A phenylalanine sits beside a glycine on a helix of the fungal protein CipC, a bulky ring next to a residue with no side chain. Around this pair lies the mostly helical site that our nanobody faces.

Target sequence: MDFVNHLFGGSSDQENQYNEFNSTPKHSADMSHELLAGAASFAAAKAYADHCKKNGKPTSHAEAKELLAGFAGAFLTHEAETRGRDAIDAHKQKVAQEKAEKQLEETFVEEKFETYNP

Starting nanobody: QWQLVESGGGLVQAGGSLRLSCTASGFPVSNNPMGWYRQTAGNEREWVAFIRFDGKISYADSVKGRFTISRDNAKNTVYLQMNSLKPEDTAVYYCATINYDGEIEFSWGQGTPVTVSS

Folding the sequences together gives this model.
Amino acid sequence: MDFVNHLFGGSSDQENQYNEFNSTPKHSADMSHELLAGAASFAAAKAYADHCKKNGKPTSHAEAKELLAGFAGAFLTHEAETRGRDAIDAHKQKVAQEKAEKQLEETFVEEKFETYNP
Amino acid sequence: QWQLVESGGGLVQAGGSLRLSCTASGFPVSNNPMGWYRQTAGNEREWVAFIRFDGKISYADSVKGRFTISRDNAKNTVYLQMNSLKPEDTAVYYCATINYDGEIEFSWGQGTPVTVSS
């Protein structure tokens, strides 16, 4: 989990939110957009690590940011489809995506991109 | 199940324009990040543009101001309008999307070749 620790550090809010999200029953509507955003940000960071292992690091920080945003979005779309609209409606999904993108962009500065070696 | 079909490539003189299309099946383009990459022989695929599911757009520096990505959700199609083409834009252009189903998976089209003559 080298990239996740590189980005968020150990015992991060995002890790706790991801674990809480995975412990939430499928039919629960009690998930906040902050919980969803943190879970999506963590899932995206995990996916980025796996992507870099398979394919090498993206050639630019701009591409890497778009991949992270895309991974977060794909996670949220999958979870919305799996849990249903009662749990994750379109508005909650959109707000969670926006928050996840902001978290990732604020944390994943160019220095973090340049210093990560997969 | 997920399929991407590119079209619109061809031969064009420098300074000219082309519009590439990518029609998706198996998923809605409105729910997934969509992008364009390009590749020359012997080189890695180079990122060109992304459009996020919420409509946010980004470009590689080499194409900013000349290329425009857009999306038609009703036709389930993504476009790349390429203006002011240069010989260095010569490549096979690939449409791409990102899926999540426990892990990240890229889906690619077959590619559409673009040749820009001087």
């Amino acid at each position: 989990m080298d990239f996740v620790n590189h980005l968020f550090g150990g015992s991060s809010d995002q890790e706790n939110q991801y674990n809480e999200f995975n412990s939430t029953p499928k039919h629960s509507a009690d998930m906040s957009h902050e919980l969803l955003a943190g879970a999506a940000s963590f899932a995206a960071a995990k996916a980025y690590a796996d992507h870099c292992k398979k394919n090498g690091k993206p050639t630019s920080h701009a591409e890497a940011k778009e991949l992270l945003a895309g991974f977060a979005g794909a996670f949220l779309t999958h979870e919305a489809e799996t849990r249903g609209r009662d749990a994750i409606d379109a508005h909650k999904q959109k707000v969670a995506q926006e928050k996840a993108e902001k978290q990732l962009e604020e944390t994943f500065v160019e220095e973090k991109f340049e210093t990560y070696n997969p | 199940q997920w399929q991407l079909v590119e079209s619109g490539g061809g031969l064009v003189q420098a300074g000219g324009s082309l519009r590439l299309s990518c029609t998706a099946s198996g998923f809605p383009v409105s729910n997934n990040p969509m992008g364009w990459y390009r590749q020359t022989a012997g080189n890695e695929r180079e990122w060109v543009a992304f459009i996020r599911f919420d409509g946010k757009i980004s470009y590689a520096d080499s194409v900013k101001g000349r290329f425009t990505i857009s999306r038609d959700n009703a036709k389930n199609t993504v476009y790349l309008q390429m203006n002011s083409l240069k010989p260095e834009d010569t490549a096979v252009y690939y449409c791409a999307t990102i899926n999540y189903d426990g892990e990240i998976e890229f889906s690619w089209g077959q590619g559409t070749p673009v040749t820009v003559s001087s």

All structures and outcomes here come from a prediction model, not from measurement, and real binding may differ. Each variant is built on the baseline, the best design so far. Edits are always to the binder, in its framework or its binding loops, CDR1 to CDR3.

Problem: In CDR2, Phe50 rests against target Glu66 and Leu67, and Phe53 against target Gln97. What do Phe50Arg and Phe53His do together?

Solution: Predicted binding is far weaker. The binder cannot be placed reliably, so there are no contacts to show which edit is responsible.

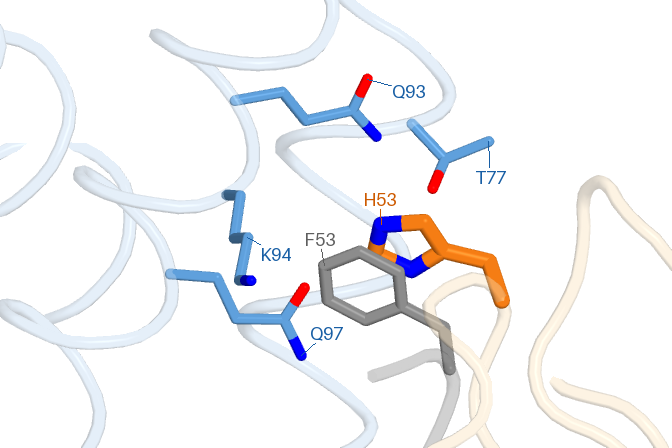
Phe53His is shown with target Thr77, Gln93, Lys94 and Gln97, the old side chain in gray, the new in orange and the target's residues in blue. In every panel, a dashed line is a polar contact in that particular model; the discussion ignores those that don't recur across predictions.

Problem: Phe50Leu alone replaces the ring on target Glu66 and Leu67 with a smaller hydrophobic group. How does it compare?

Solution: Predicted affinity is lower. Leu50 only grazes Glu66 and loses Leu67, although binder Phe53 gains target Gly73. Leucine probably lacks the ring's reach.

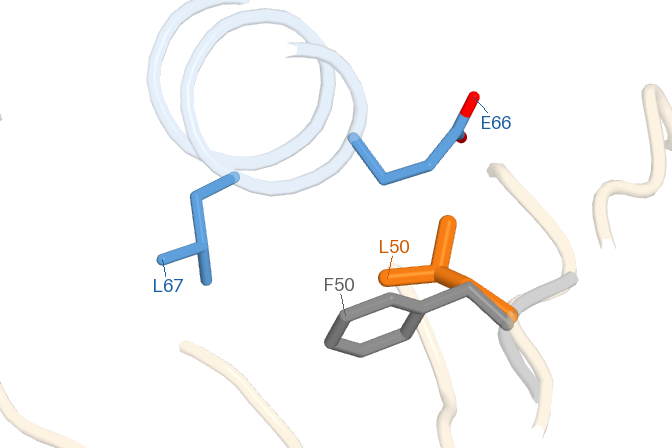
Phe50Leu appears beside target Glu66 and Leu67.

Problem: This variant combines Phe50Asn, Asp54Arg and Ser58Tyr in CDR2 with Ile98Val in CDR3. On the target, Phe50 covers Glu66 and Leu67, Asp54 lies near the like-charged Glu98 and Glu101, Ser58 hydrogen-bonds to Glu66, and Ile98 sits on Gly70 and Phe71. What follows?

Solution: The calculation strongly disfavors the set and yields no dependable arrangement. Any relief of charge repulsion may be outweighed by lost packing and hydrogen bonding, but the edits cannot be separated.

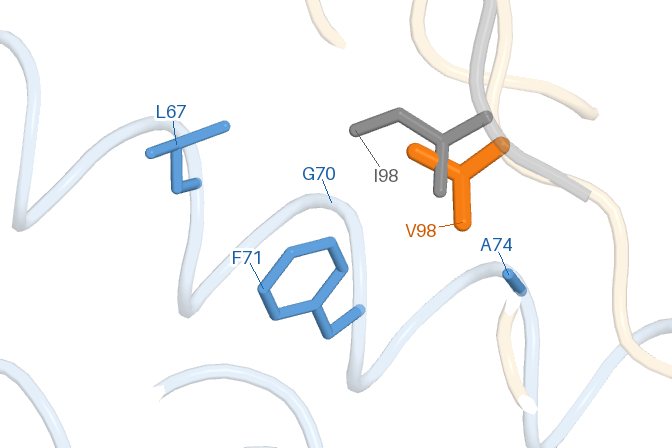
Ile98Val is drawn with target Leu67, Gly70, Phe71 and Ala74.

Problem: Arg52 in CDR2 forms salt bridges to target Glu66 and Glu101, while Phe106 in CDR3 touches target His51, Leu67 and Phe71. What about Arg52Tyr with Phe106Tyr?

Solution: The predicted effect is strongly negative, and the binder's position becomes uncertain. Losing a positive charge between glutamates is a plausible cause, though the new hydroxyl at 106 may contribute.

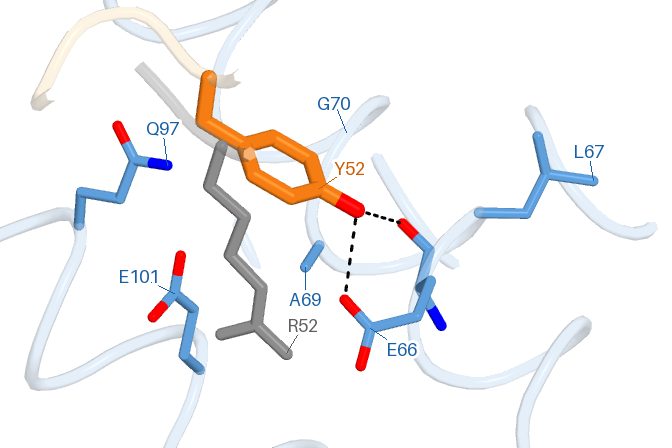
Arg52Tyr is shown near target Glu66, Ala69 and Glu101.

Problem: Asn31 in CDR1 has a backbone hydrogen bond with target Thr77. What if Asn31Thr accompanies Arg52Tyr instead?

Solution: Predicted binding is again much weaker, with no trustworthy placement. Suspicion falls on the shared Arg52Tyr, although neither variant isolates it.

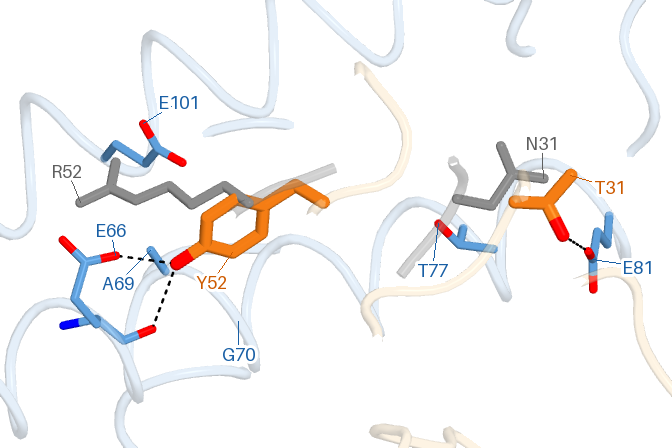
Arg52Tyr and Asn31Thr appear with target Glu66, Thr77 and Glu101.

Problem: Arg52Lys keeps the charge facing target Glu66 and Glu101. Tyr100Lys replaces a CDR3 residue that lies on target Ala74, Phe75 and His78 and has a backbone hydrogen bond with His78. How does the pair fare?

Solution: It is predicted to be very harmful. Lys52 retains the salt bridges but loses target Ala69, and Lys100 merely brushes His78. Preserving the charge pairing apparently cannot make up for the lost contacts.

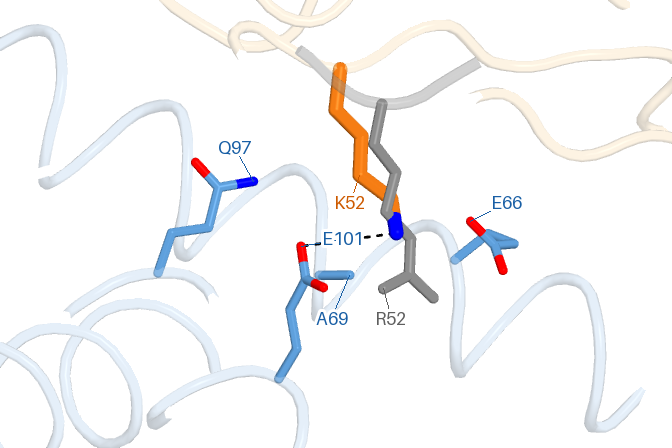
Arg52Lys is drawn among target Glu66, Ala69, Gln97 and Glu101.

Problem: Phe106Leu removes the CDR3 ring that meets target His51, Leu67 and Phe71. What is the effect?

Solution: Predicted affinity is higher, and this variant becomes the baseline. Leu106 keeps His51 and Leu67 but gives up Phe71. Binder Ile98 now reaches Leu67 and binder Glu105 forms a salt bridge with target Lys54, while framework Trp47 loses target Glu66. A smaller side chain may let CDR3 settle more closely.

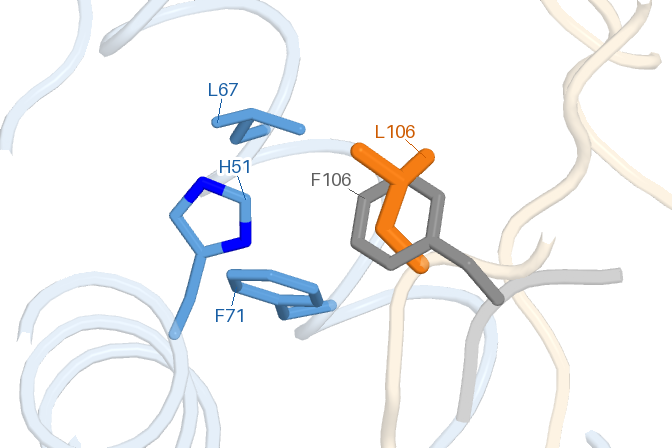
Phe106Leu is shown against target His51, Leu67 and Phe71.

Problem: Phe50His puts a polar ring where phenylalanine contacts target Glu66 and Leu67. Does that suit the site?

Solution: The calculation disfavors it. His50 hydrogen-bonds to Glu66, but both it and binder Ile98 lose Leu67, and framework Tyr37 loses its hydrogen bond to target Glu63. Together with the leucine result, this suggests that position 50 needs both size and hydrophobicity.

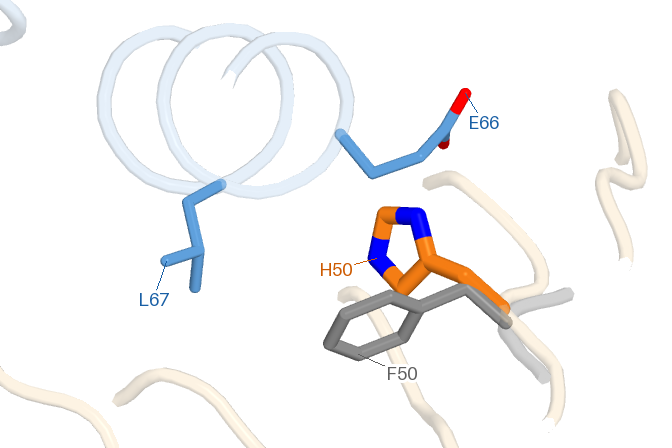
Phe50His appears next to target Glu66 and Leu67.

Problem: In the baseline, Pro33 in CDR1 only skims target Gly70, as Asn99 in CDR3 does target Ala74. What comes of Pro33Ala with Asn99Arg?

Solution: Predicted binding is stronger, and both edits are carried forward. The new residues make equally faint contact. Elsewhere, gains include binder Asn31 recovering its bond to target Thr77, and losses include the salt bridge from binder Arg52 to target Glu66. These contacts do not clearly explain the result.

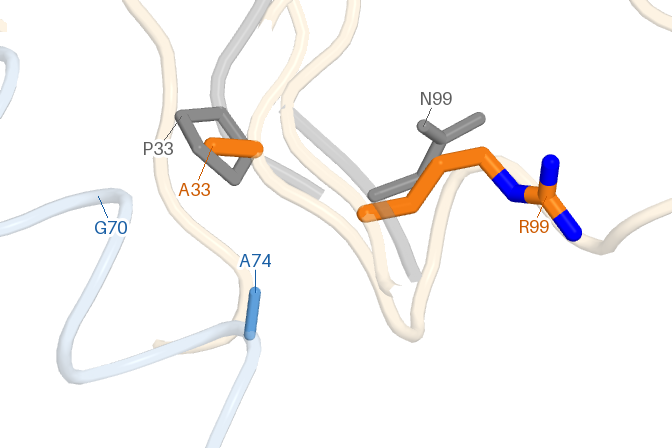
Pro33Ala and Asn99Arg are drawn with target Gly70 and Ala74.

Problem: Consider Asn31Leu, Asp54Ala, Tyr100Ser and Glu105Asn together. In this baseline, Asn31 bonds to target Thr77, Asp54 grazes target Gln97, Tyr100 leans on target His78, and Glu105 pairs with target Lys54. Which way does the balance tip?

Solution: The predicted effect is positive, giving a new baseline. Leu31 keeps the backbone bond, Ala54 has no lasting contact, and Asn105 hydrogen-bonds to Lys54. Ser100 fits against target Ala74 and His78, with a backbone hydrogen bond to the latter, and binder Arg52 regains target Glu66. Shedding negative charge near an acidic surface may help, but no single edit can take the credit.

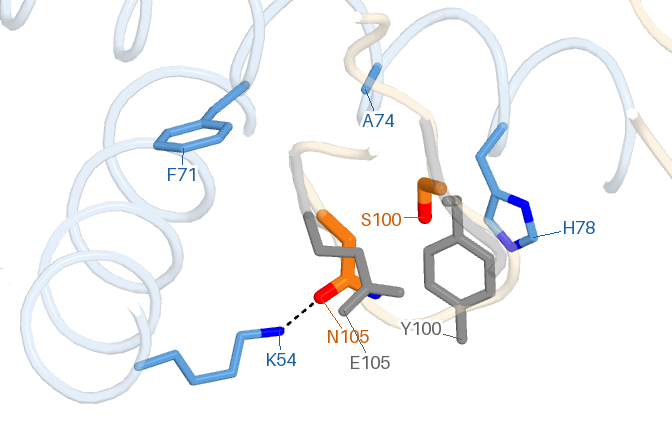
Tyr100Ser and Glu105Asn are shown with target Lys54, Phe71, Ala74 and His78.

Problem: Lys56 in CDR2 scarcely reaches target Glu105, and Leu106 lies against target His51 and Leu67. What do Lys56Tyr and Leu106Phe bring?

Solution: They lower predicted affinity. Tyr56 just brushes target Glu66, Phe106 keeps leucine's partners, and binder Asn105 loses its bond to target Lys54. This fits the earlier preference for leucine, though Tyr56 may share the blame.

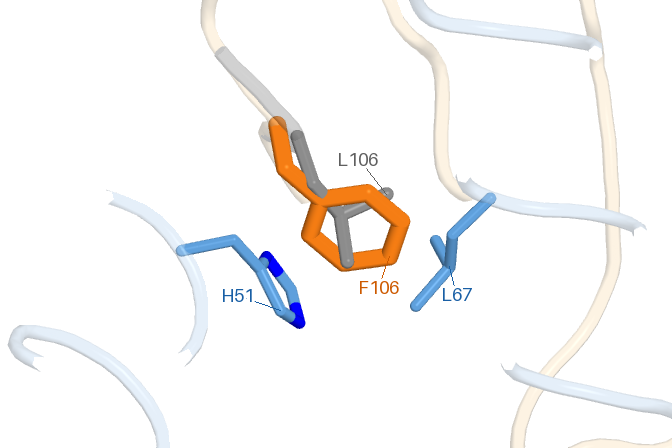
Leu106Phe appears beside target His51 and Leu67.

Problem: This variant carries Ala33Val, Phe50Pro, Arg52Asn and Ile98Met. On the target, Ala33 skims Gly70, Phe50 covers Glu66 and Leu67, Arg52 bridges Glu66 and Glu101, and Ile98 contacts Leu67, Gly70 and Phe71. What is the net result?

Solution: Predicted binding is far weaker. Val33 settles onto target Gly70 and Gly73, and Met98 keeps isoleucine's partners, but Pro50 and Asn52 hardly meet the target. The missing ring and salt bridges are the likeliest causes.

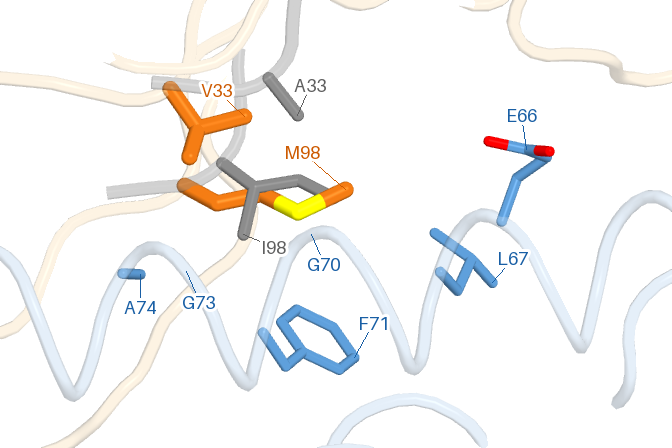
Ile98Met and Ala33Val are drawn near target Leu67, Gly70, Phe71 and Gly73.

Problem: Leu31 has the backbone bond with target Thr77, and Phe53 rests on target Gln93 and Gln97. How do Leu31Asn and Phe53Leu compare?

Solution: They are predicted to be harmless but bring no clear gain, so the baseline stays. Asn31 keeps the bond, and Leu53 shifts to target Gly73. Both positions seem to allow some variety.

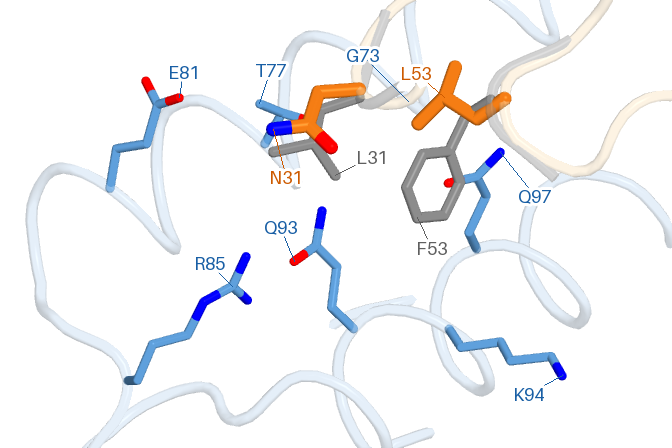
Phe53Leu and Leu31Asn are shown with target Gly73, Thr77, Gln93 and Gln97.

Problem: Arg99Ile makes a charged CDR3 residue hydrophobic where it lightly touches target Ala74. What changes?

Solution: Predicted affinity is about the same, and Arg99 remains. Ile99 is just as loosely engaged with Ala74, suggesting that this side chain contributes little directly.

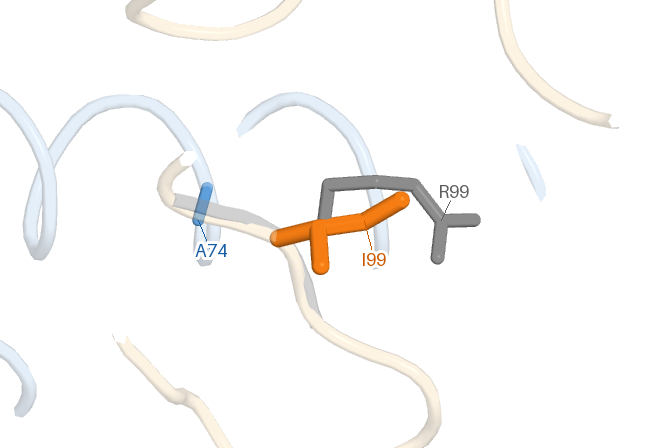
Arg99Ile appears with target Ala74.

Problem: Ile98 lies on target Leu67, Gly70 and Phe71. How does Ile98His fare there?

Solution: The calculation heavily disfavors it. His98 keeps Gly70 and Phe71, but it and binder Phe50 both lose Leu67. New salt bridges from binder Arg52 and Lys56 to target Glu105 do not compensate. A flat, polar ring probably fits this hydrophobic patch poorly.

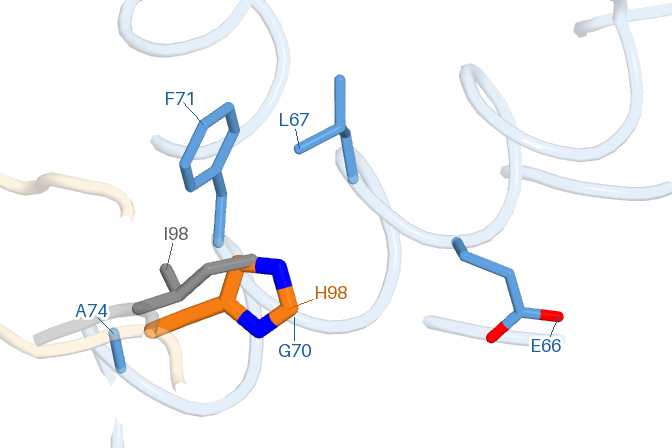
Ile98His is drawn over target Leu67, Gly70 and Phe71.

Problem: Phe53 contacts target Gln93 and Gln97, while Ile104 in CDR3 meets target Ala47, Phe71 and Phe75. What happens with Phe53His and Ile104Tyr?

Solution: The predicted effect is negative. His53 keeps only Gln97, and Tyr104 adds target Ala74 as binder Ser100 loses it. Tyrosine may crowd the loop, but either edit could be responsible.

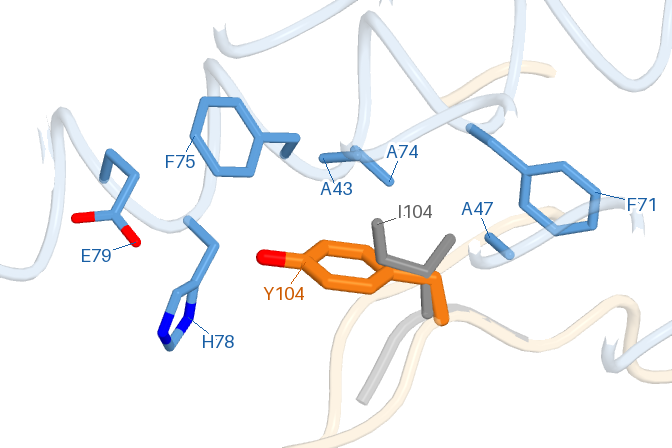
Ile104Tyr is shown among target Ala47, Phe71, Ala74 and Phe75.

Problem: Ile98Trp offers a larger hydrophobic surface to isoleucine's target partners, Leu67, Gly70 and Phe71. What is the outcome?

Solution: Predicted affinity is much lower. Trp98 touches the same residues, yet binder Tyr37, Phe50 and Ser100 lose their packing against target Glu63, Leu67 and Ala74, respectively. A new salt bridge from binder Arg99 to target Glu81 does not offset this. As with histidine, a rigid ring seems to disturb the surrounding fit.

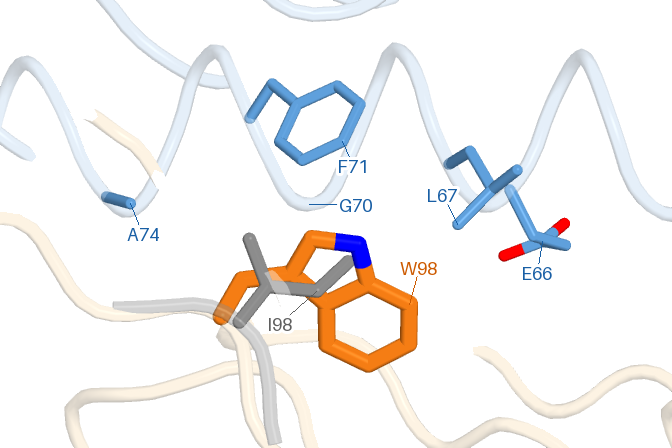
Ile98Trp appears against target Leu67, Gly70 and Phe71.

The best design overall carries Asn31Leu, Pro33Ala, Asp54Ala, Asn99Arg, Tyr100Ser, Glu105Asn and Phe106Leu. Its predicted binding is far stronger than that of the start, and its interface is modelled with confidence.

Final sequence: QWQLVESGGGLVQAGGSLRLSCTASGFPVSLNAMGWYRQTAGNEREWVAFIRFAGKISYADSVKGRFTISRDNAKNTVYLQMNSLKPEDTAVYYCATIRSDGEINLSWGQGTPVTVSS

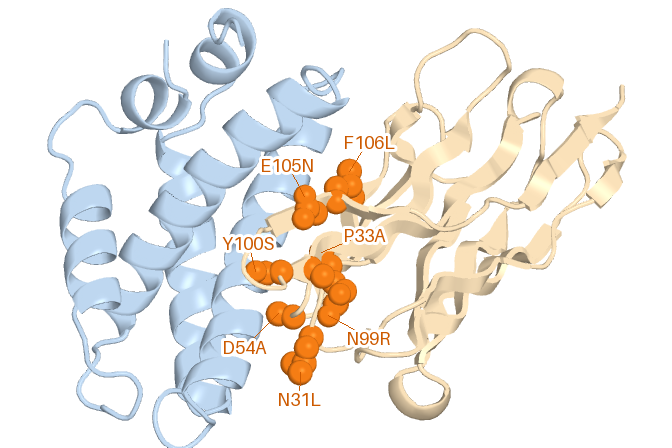
The whole final complex shows the target in pale blue and the binder in pale orange, with side chains that differ from the start as orange spheres.

Against CipC, the predictions favor closely fitted hydrophobic side chains around target Leu67, Gly70 and Phe71. Single edits support phenylalanine at binder position 50, isoleucine at 98 and leucine at 106. Combined edits point, less firmly, to isoleucine at 104 and to arginine at 52, between target Glu66 and Glu101.

Around this core, binder Trp47 adds packing, while Tyr37, Ser58 and Asn105 hydrogen-bond to target Glu63, Glu66 and Lys54, respectively. A small serine suffices at 100, beside target His78, and positions 31 and 99 appear tolerant. The predictions argue against smaller or polar residues at 50, rings at 98, and probably the loss of positive charge at 52.